# Editing a nanobody against a Halorhodospira acetyltransferase

The target is a GCN5-related N-acetyltransferase from Halorhodospira.

Target sequence: MEYMQLRPTSPEDLDFVRAVESAPENAEFVEQWTLAEHQACLRASSCAHFILETGRPLRAVGYAILQDVDHPDGTVLLRRIAIAGKGRGYGRRAVRALVEYVFTELGGQRLWLSVLTRNRRALRLYRDLGFADDPQAPPTHGSRILLLERRAERQ

Starting nanobody, numbered sequentially along the chain: EVQLLESGGGEVQPGGSLRLSCAASGFTLRLFSMSWYRQAPGKQREWVSIIRPSGRTNYAESVKGRFTISRDNAKNTLYLQMSSLRAEDTAVYYCARRTLNFGSPDGGSVAYWGQGTLVTVKP

Predicted complex (target, then binder):
């Protein structure tokens, strides 16, 4: 059971989204948005807001936000990912699904993110999935900018 | 709530043209692969065309050069321009959005179907 579905977030999901992002295990690492900011993202053409679902039957296990999904040079931001029930591999599966969506469905060239340096679990996860420090990124206090580039060969 | 509403079907003479529309609501159409399918009486539903979020398109061999898929992202609407229509194009045409299901052996499938619009090409 390693499947992950990206379902578009609807307004009815926003109570769940805010509960997950404000949960103690996430609040330390995840930026907190108001309801209005989430609603604006649902409407913005440059923003993709997803409920992360898995299991049989499918159930929500978190949410994620991509930004700049329409950027002309194909550089997409993983703005946020928050998981309900950490320690079950959902984060890894979710990031893999988001990478596949960006490179195969969007036709993106690069996926980048900012992660707090003290979030060692997330750093390890991103490193294991091939993200590396962005050599072009300016230094940031307490955070690292990580980048994953699309592979050139295709089959 | 996700909804897909097709329109634009009707009767047409062989060689004629029609433009089908699919109004989407409840999601941002541009962020998903969108497809047209069709089902002729007594036959299996078959894929016709796809447009990906990137804007790349592809077509079934039977319609290449005659059909064009497109979208208007500002109107959240998918289109299928059909020309040089033939009797074998007679079918109910469906707008579809694919599942974004990753890591599954089944891959993605169609997550949502419209109700369909009938195209009849007179014999």
């Amino acid at each position: 059971m390693e499947y992950m579905q990206l379902r578009p977030t609807s307004p009815e999901d926003l109570d769940f989204v805010r509960a997950v992002e404000s949960a103690p295990e996430n609040a330390e690492f995840v930026e907190q948005w108001t309801l209005a900011e989430h609603q604006a993202c649902l409407r913005a053409s440059s923003c993709a807001h997803f409920i992360l679902e898995t299991g049989r039957p499918l159930r929500a296990v978190g949410y994620a936000i991509l930004q700049d999904v329409d950027h002309p040079d194909g550089t997409v931001l993983l703005r946020r990912i928050a998981i309900a029930g950490k320690g079950r591999g959902y984060g890894r599966r979710a990031v893999r699904a988001l990478v596949e969506y960006v490179f195969t469905e969007l036709g993106g060239q690069r996926l980048w993110l900012s992660v707090l340096t003290r979030n060692r679990r997330a750093l390890r996860l991103y490193r294991d999935l091939g993200f590396a420090d962005d050599p072009q990124a300016p230094p940031t206090h307490g955070s690292r900018i990580l980048l994953l580039e699309r592979r050139a060969e295709r089959q | 709530e996700v909804q897909l509403l097709e329109s634009g079907g009707g009767e047409v003479q062989p060689g004629g043209s029609l433009r089908l529309s699919c109004a989407a609501s409840g999601f941002t159409l541009r962020l998903f692969s969108m497809s047209w399918y069709r089902q002729a009486p007594g036959k299996q539903r078959e894929w016709v065309s796809i447009i990906r979020p990137s804007g790349r398109t592809n077509y079934a061999e039977s319609v290449k050069g005659r059909f064009t898929i497109s979208r208007d992202n500002a109107k959240n609407t998918l289109y299928l321009q059909m020309s040089s229509l033939r009797a074998e194009d007679t079918a109910v045409y469906y707008c579809a959005r694919r599942t974004l299901n990753f890591g599954s052996p089944d891959g993605g499938s169609v997550a949502y179907w419209g109700q369909g619009t009938l195209v009849t090409v007179k014999p």

All structures and binding effects here are computed predictions, not experimental measurements.

## Round 1: L31F/R52Y/N101F/S104I

With L31F/R52Y/N101F/S104I, predicted binding is reduced relative to the starting design, which remains the template (the best design so far). The edits spread aromatic and hydrophobic side chains over all three CDR loops. Neither version has a reliable placement on the target, so contacts cannot explain the result.

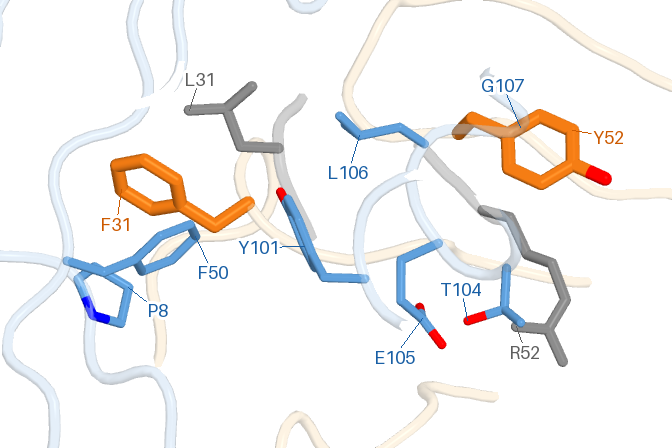
L31F and R52Y, with old side chains in gray, new ones in orange and target residues, including Pro8, Phe50, Tyr101 and Glu105, in blue. In every panel, a dashed line is a polar contact in that particular model; the discussion ignores those that don't recur across predictions.

## Round 2: P53L/R97E/F102R/G103L

P53L/R97E/F102R/G103L is predicted to impair binding and is dropped. CDR2 loses a rigid proline, while CDR3 has a charge reversed, an aromatic ring replaced by a positive side chain and a flexible glycine removed. The docking is still too uncertain to interpret.

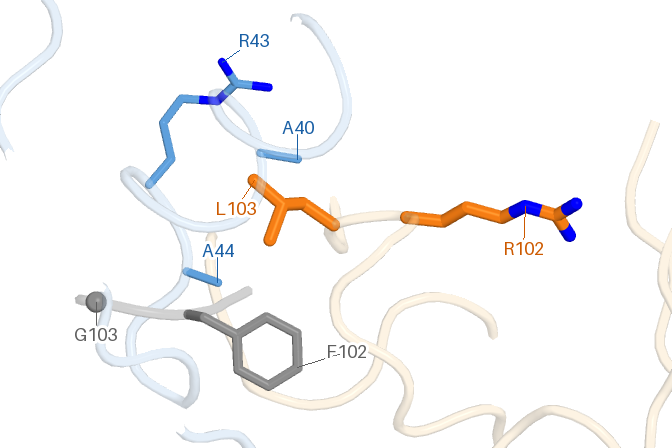
F102R and G103L with target Ala40, Arg43 and Ala44, the old binder overlaid on the new pose.

## Round 3: R97P/T99H/F102M/G103L

Computed binding goes down with R97P/T99H/F102M/G103L, so the template stays. Adding a proline and removing a glycine should restrict the shapes CDR3 can take, but there is no dependable complex to show whether that matters.

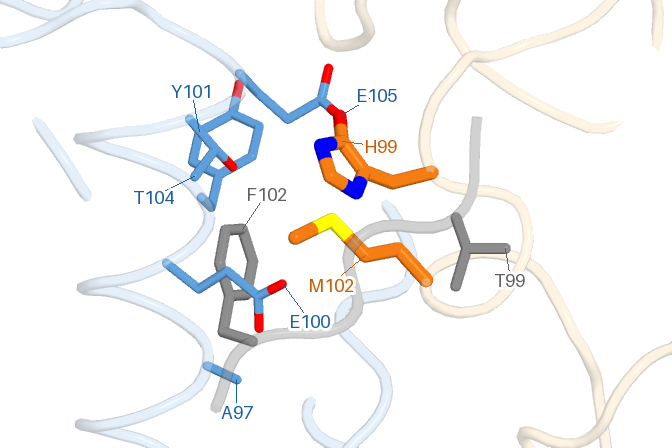
F102M and T99H with target Ala97, Glu100 and Tyr101, the old binder overlaid on the new pose.

## Round 4: L100V/N101F/F102G

L100V/N101F/F102G reduces predicted binding and is discarded. In effect, it moves the CDR3 phenylalanine one position earlier and shortens the leucine beside it. No clear binding mode emerges to explain the loss.

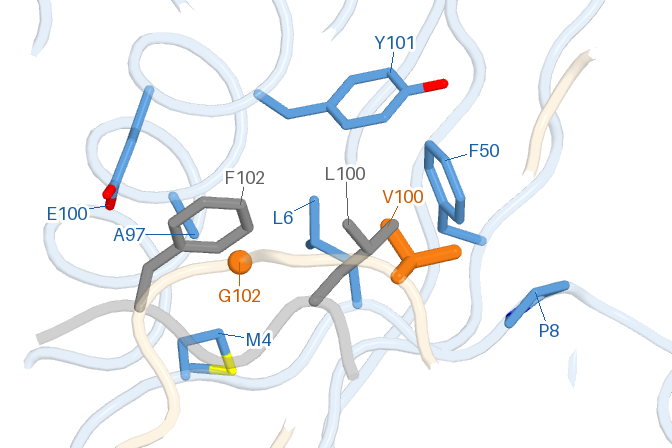
F102G and L100V with target Met4, Leu6, Phe50 and Tyr101.

## Round 5: S54D/R97T/L100A/F102Q

Predicted binding is reduced by S54D/R97T/L100A/F102Q, leaving the starting design as the template. The binder becomes more negative and gives up two large hydrophobic CDR3 side chains. Its position on the target remains unresolved.

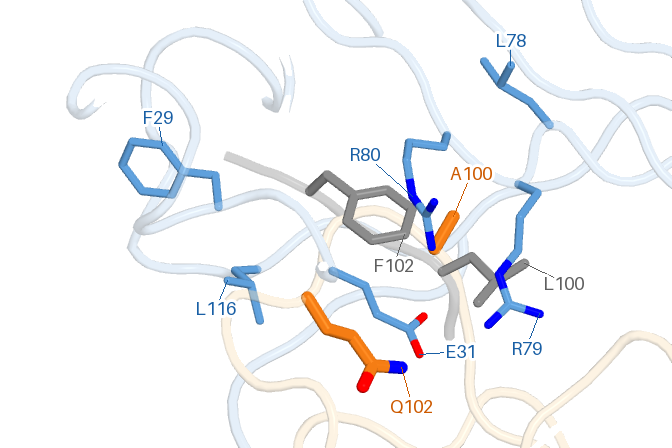
F102Q and L100A with target Phe29, Leu78 and Arg80, the old binder overlaid on the new pose.

## Round 6: S33A/N101M/P105G

S33A/N101M/P105G is predicted to improve binding greatly, and all three edits enter the template. The nanobody now docks in a well-defined way, with Met101 in CDR3 lying against target Tyr3, Gln5 and Leu58. Methionine is longer and less polar than asparagine, and its flexibility plausibly lets it fit around the tyrosine ring and the leucine.

Binder Ala33 in CDR1 and Gly105 in CDR3 make no lasting contact, although replacing proline with glycine may free the loop to settle. The gain cannot be assigned to any one of the three.

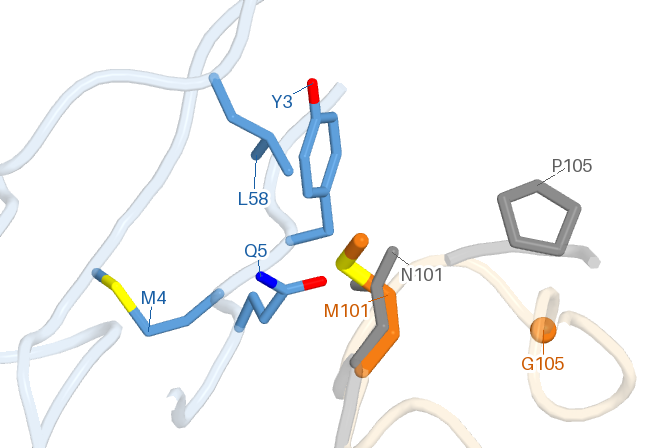
N101M and P105G with target Tyr3, Met4, Gln5 and Leu58.

## Round 7: R52H/P53K/M101Q/F102L

Computed binding goes down sharply with R52H/P53K/M101Q/F102L, and the edits are dropped. In the template's CDR2, Arg52 forms a salt bridge with target Glu105, and Pro53 rests on target Glu105 and Leu106. In CDR3, Phe102 makes a backbone hydrogen bond with target Met4 and sits among target Leu6, Ala97, Glu100, Tyr101 and Glu105.

The variant no longer docks reliably. A mostly neutral histidine is a poor salt-bridge partner, glutamine is more polar than Met101, and leucine lacks the broad face of Phe102. Any of these could contribute.

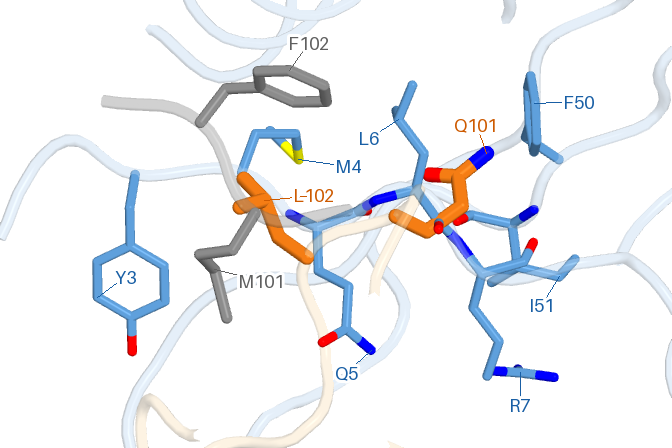
F102L and M101Q overlaid on the template's pose, with target Tyr3, Met4, Gln5 and Leu6.

## Round 8: S54G/L100F/G103N

S54G/L100F/G103N strongly reduces predicted binding, so the template stands. Binder Gly54 keeps the serine's backbone hydrogen bond with target Glu105, and Asn103, like the glycine before it, only grazes target Glu2 and Tyr3.

The visible difference is at binder position 100 in CDR3. Leucine nestles against target Leu6, Phe50 and Tyr101. Phenylalanine keeps the backbone bond to Leu6 and the packing on Leu6 and Tyr101, but trades Phe50 for the acidic Glu100 and Glu105. This suggests the ring fits the hydrophobic site poorly, though the two glycine changes could also disturb the loops.

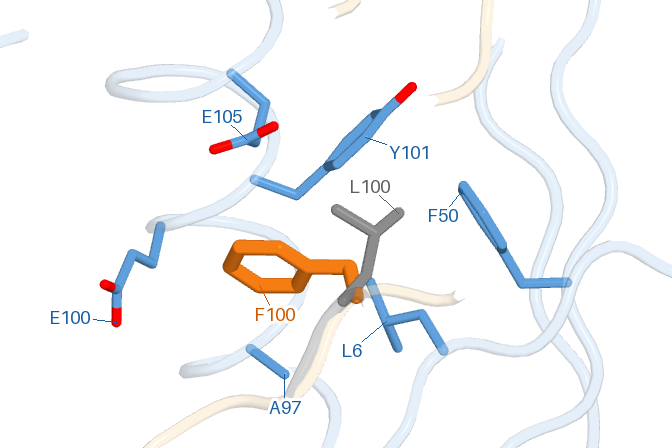
L100F with target Leu6, Phe50, Glu100, Tyr101 and Glu105.

## Round 9: F32Y/S54R/F102S

F32Y/S54R/F102S is predicted to impair binding severely and is not kept. The template's Phe32 in CDR1 touches target Pro8 and Phe50, but the variant has no trustworthy pose for comparison. Serine probably cannot fill the space that binder Phe102 occupies by target Leu6 and Tyr101. Arginine at binder position 54 may also crowd the place where CDR2 meets the target backbone.

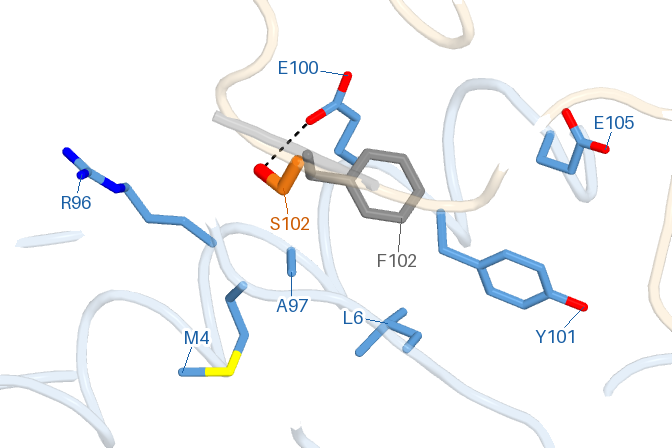
F102S with target Met4, Leu6, Ala97 and Tyr101.

## Round 10: L29F/A33G/R98S/T99G

With L29F/A33G/R98S/T99G, computed binding goes down and the template is retained. The edited residues do little directly. Binder positions 29 and 98 stay off the target, Gly33 starts to brush target Glu105, and Gly99 loses the threonine's faint contact with target Gln5.

The pose shifts, however. Binder Thr28 reaches target Pro8, and binder Arg30 meets target Ser45 and hydrogen-bonds to the Ala44 backbone. In exchange, binder Leu31 leaves target Val69, Phe32 leaves target Phe50, and Ser54 loses its backbone bond with target Glu105. The losses seem to outweigh the gains.

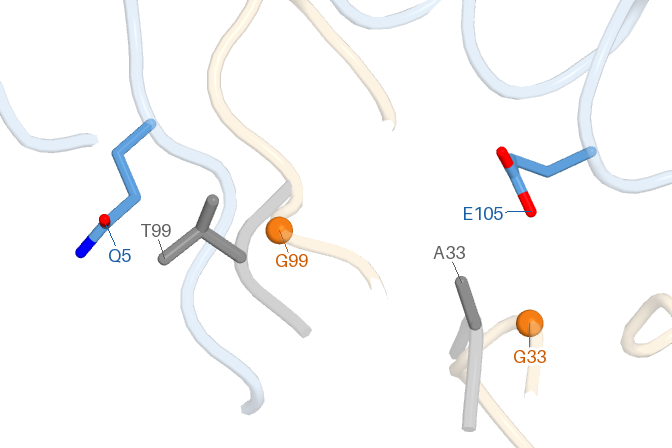
T99G and A33G with target Gln5 and Glu105.

## Round 11: R52N/R56Y/T99Q/F102V

Predicted binding is greatly reduced by R52N/R56Y/T99Q/F102V, which is discarded. The docking becomes uncertain, so only the old contacts offer clues. Asparagine cannot reproduce the salt bridge from binder Arg52 to target Glu105, and tyrosine may not replace the hydrogen bond from binder Arg56 to the target Thr104 backbone. Valine also offers much less packing surface than Phe102.

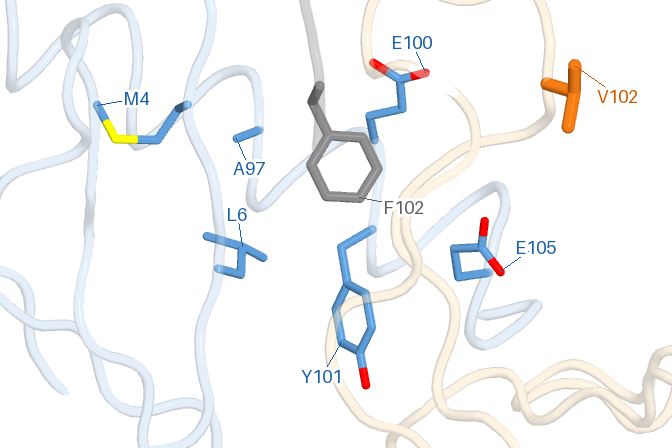
F102V overlaid on the template's pose, with target Leu6, Ala97, Glu100 and Tyr101.

## Round 12: F27Y/R30V/P53L/T99I

F27Y/R30V/P53L/T99I sends computed binding far down, and the template stays. Before the edits, binder Phe27 leans on target Pro8 and Pro53 on target Glu105 and Leu106, while Arg30 and Thr99 make only glancing contacts. Afterwards there is no settled pose. Losing the proline may loosen CDR2 between Arg52 and Ser54, both of which hold target Glu105, but that edit is not tested alone.

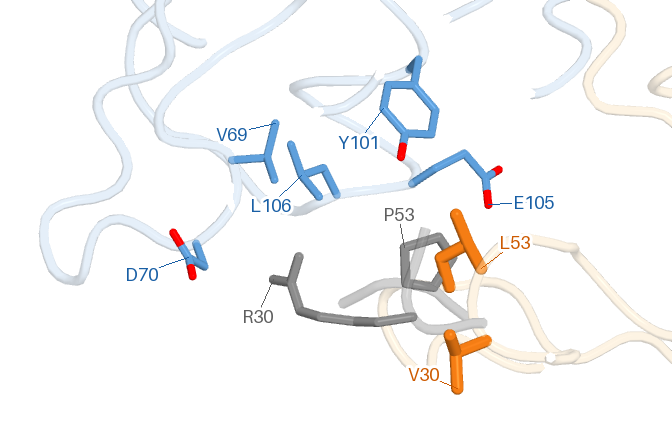
P53L and R30V with target Val69, Asp70, Glu105 and Leu106.

## Round 13: L31Y/L100F/M101S

A large drop in predicted binding follows L31Y/L100F/M101S, so none of it carries forward. The template's Leu31 in CDR1 fits against target Ala48 and Val69, and its backbone hydrogen-bonds to target Tyr101. The variant loses its defined placement. Aromatic rings may be too bulky for the two leucine sites, and serine is probably too short to cover target Tyr3 and Leu58 as Met101 does.

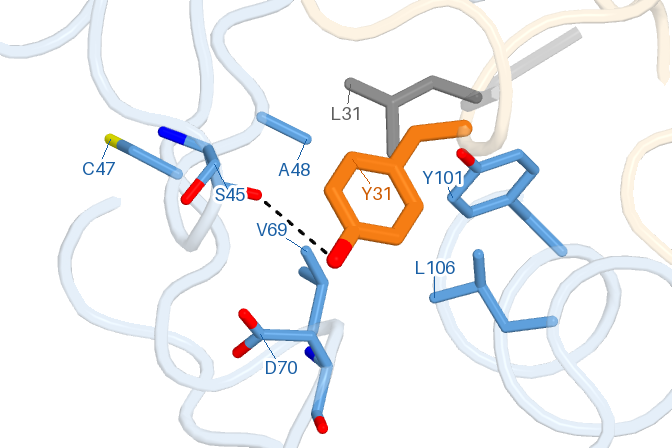
L31Y with target Ala48, Val69 and Tyr101.

## Round 14: S54D/G103Y/S104V

S54D/G103Y/S104V is predicted to impair binding heavily and is dropped. The variant cannot be placed with confidence, so explanations are tentative. Aspartate at binder position 54 would bring a negative charge close to target Glu105. In CDR3, Gly103 skims target Glu2 and Tyr3 and Ser104 lies against Tyr3, and larger residues might distort this stretch.

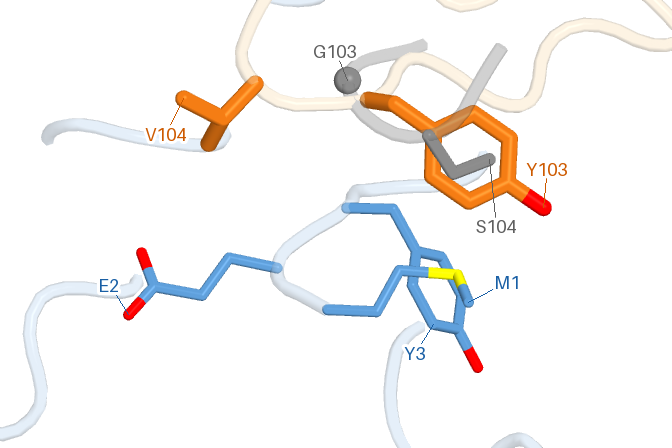
G103Y and S104V with target Met1, Glu2 and Tyr3.

## Round 15: L29F/F32Y/R98H/T99N

Computed binding goes up with L29F/F32Y/R98H/T99N, and this variant becomes the template. The edited residues' own contacts do not explain why. Binder Phe29, His98 and Asn99 have no persistent contact, and Tyr32 keeps target Pro8 but gives up Phe50.

The benefit may come from a shift in pose. Binder Thr28 gains target Pro8, and Arg30 gains target Ser45 and a hydrogen bond to the Ala44 backbone. Meanwhile, binder Leu31 leaves target Val69 and Arg97 leaves target Pro8. Round 10, which shares L29F, shows the same gains, but this time the backbone bond between binder Ser54 and target Glu105 survives, which may account for part of the difference.

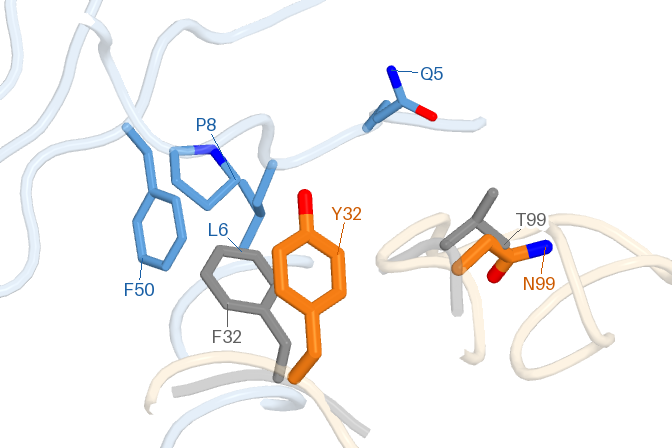
F32Y and T99N with target Gln5, Leu6, Pro8 and Phe50.

## Round 16: Y32L/A33S/M101N/G107P

Predicted binding is much reduced with Y32L/A33S/M101N/G107P, and the template holds. Where binder Met101 spans target Tyr3, Gln5 and Leu58, asparagine reaches only Gln5. Binder Leu32 still touches target Pro8, but Thr28 and Leu100 lose it, and Ser104 loses target Tyr3.

There are gains too. Binder Ser33 hydrogen-bonds to target Glu105, Pro107 meets target Tyr3, and Leu100 picks up target Phe50 and Glu105. These apparently fail to compensate. Lost methionine packing is a plausible cause, though it is not isolated.

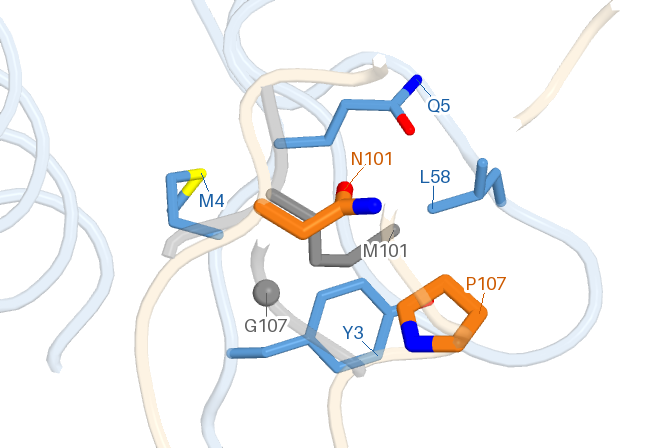
M101N and G107P with target Tyr3, Gln5 and Leu58.

## Round 17: Y32N/P53N/R56E/F102R

Y32N/P53N/R56E/F102R lowers computed binding steeply and is discarded. The template's Arg56 sits near the like charge of target Arg150, so glutamate could in principle help. But the other edits put polar side chains where binder Tyr32 meets target Pro8, Pro53 meets target Glu105, and Phe102 meets target Leu6, Ala97, Glu100 and Tyr101. No reliable pose remains, and any benefit from the charge reversal is hidden.

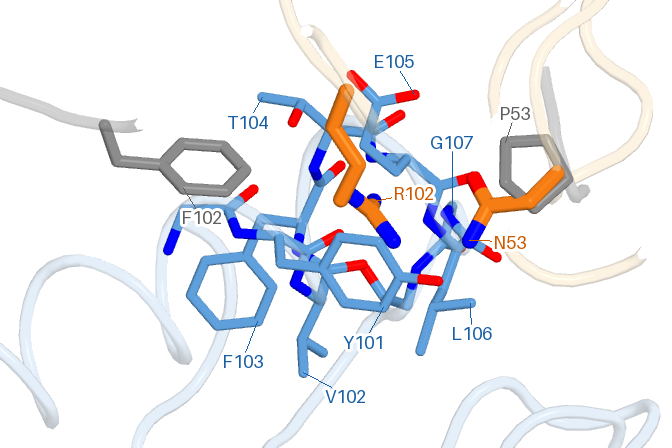
F102R and P53N overlaid on the template's pose, with target Glu100, Tyr101, Glu105 and Leu106.

## The final design and what the target wants

The best design is the round 15 template, which combines S33A/N101M/P105G with L29F/F32Y/R98H/T99N. Its predicted binding is greatly improved over the start, and its interface is modelled with confidence.

Final sequence: EVQLLESGGGEVQPGGSLRLSCAASGFTFRLYAMSWYRQAPGKQREWVSIIRPSGRTNYAESVKGRFTISRDNAKNTLYLQMSSLRAEDTAVYYCARHNLMFGSGDGGSVAYWGQGTLVTVKP

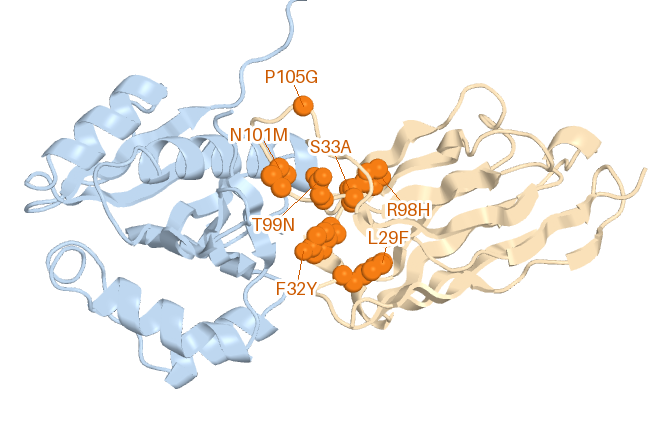
The final complex, with the target in pale blue, the binder in pale orange and side chains that differ from the start as orange spheres.

The predictions favor a hydrophobic CDR3 segment running along the target's N-terminal strand, with binder Leu100 and Phe102 pairing backbone to backbone with target Leu6 and Met4. The preferred side chains are leucine at 100 against target Leu6, Pro8 and Tyr101, a flexible methionine at 101 over target Tyr3, Gln5 and Leu58, and phenylalanine at 102 between the strand and the helix bearing target Ala97 and Tyr101.

In CDR2, they favor a positive Arg52, a rigid Pro53 and a small, hydrogen-bonding Ser54 around target Glu105. In CDR1, Thr28, Leu31 and Tyr32 gather on target Pro8, the aliphatic Leu31 also covers target Ala48 and Phe50, and Arg30 hydrogen-bonds to the target backbone at Ala44, Ser45 and Cys47.

Every variant that replaces binder Leu31, Arg52, Pro53, Ser54, Leu100, Phe102 or Gly103 has reduced predicted binding, as does every one that trades Met101 for a polar residue. Hydrophobicity alone does not seem sufficient, since both variants with phenylalanine at binder position 101 also lose ground. These edits all come in groups, so no single effect is established, but the predictions favor preserving this core and varying neighboring positions with little direct contact.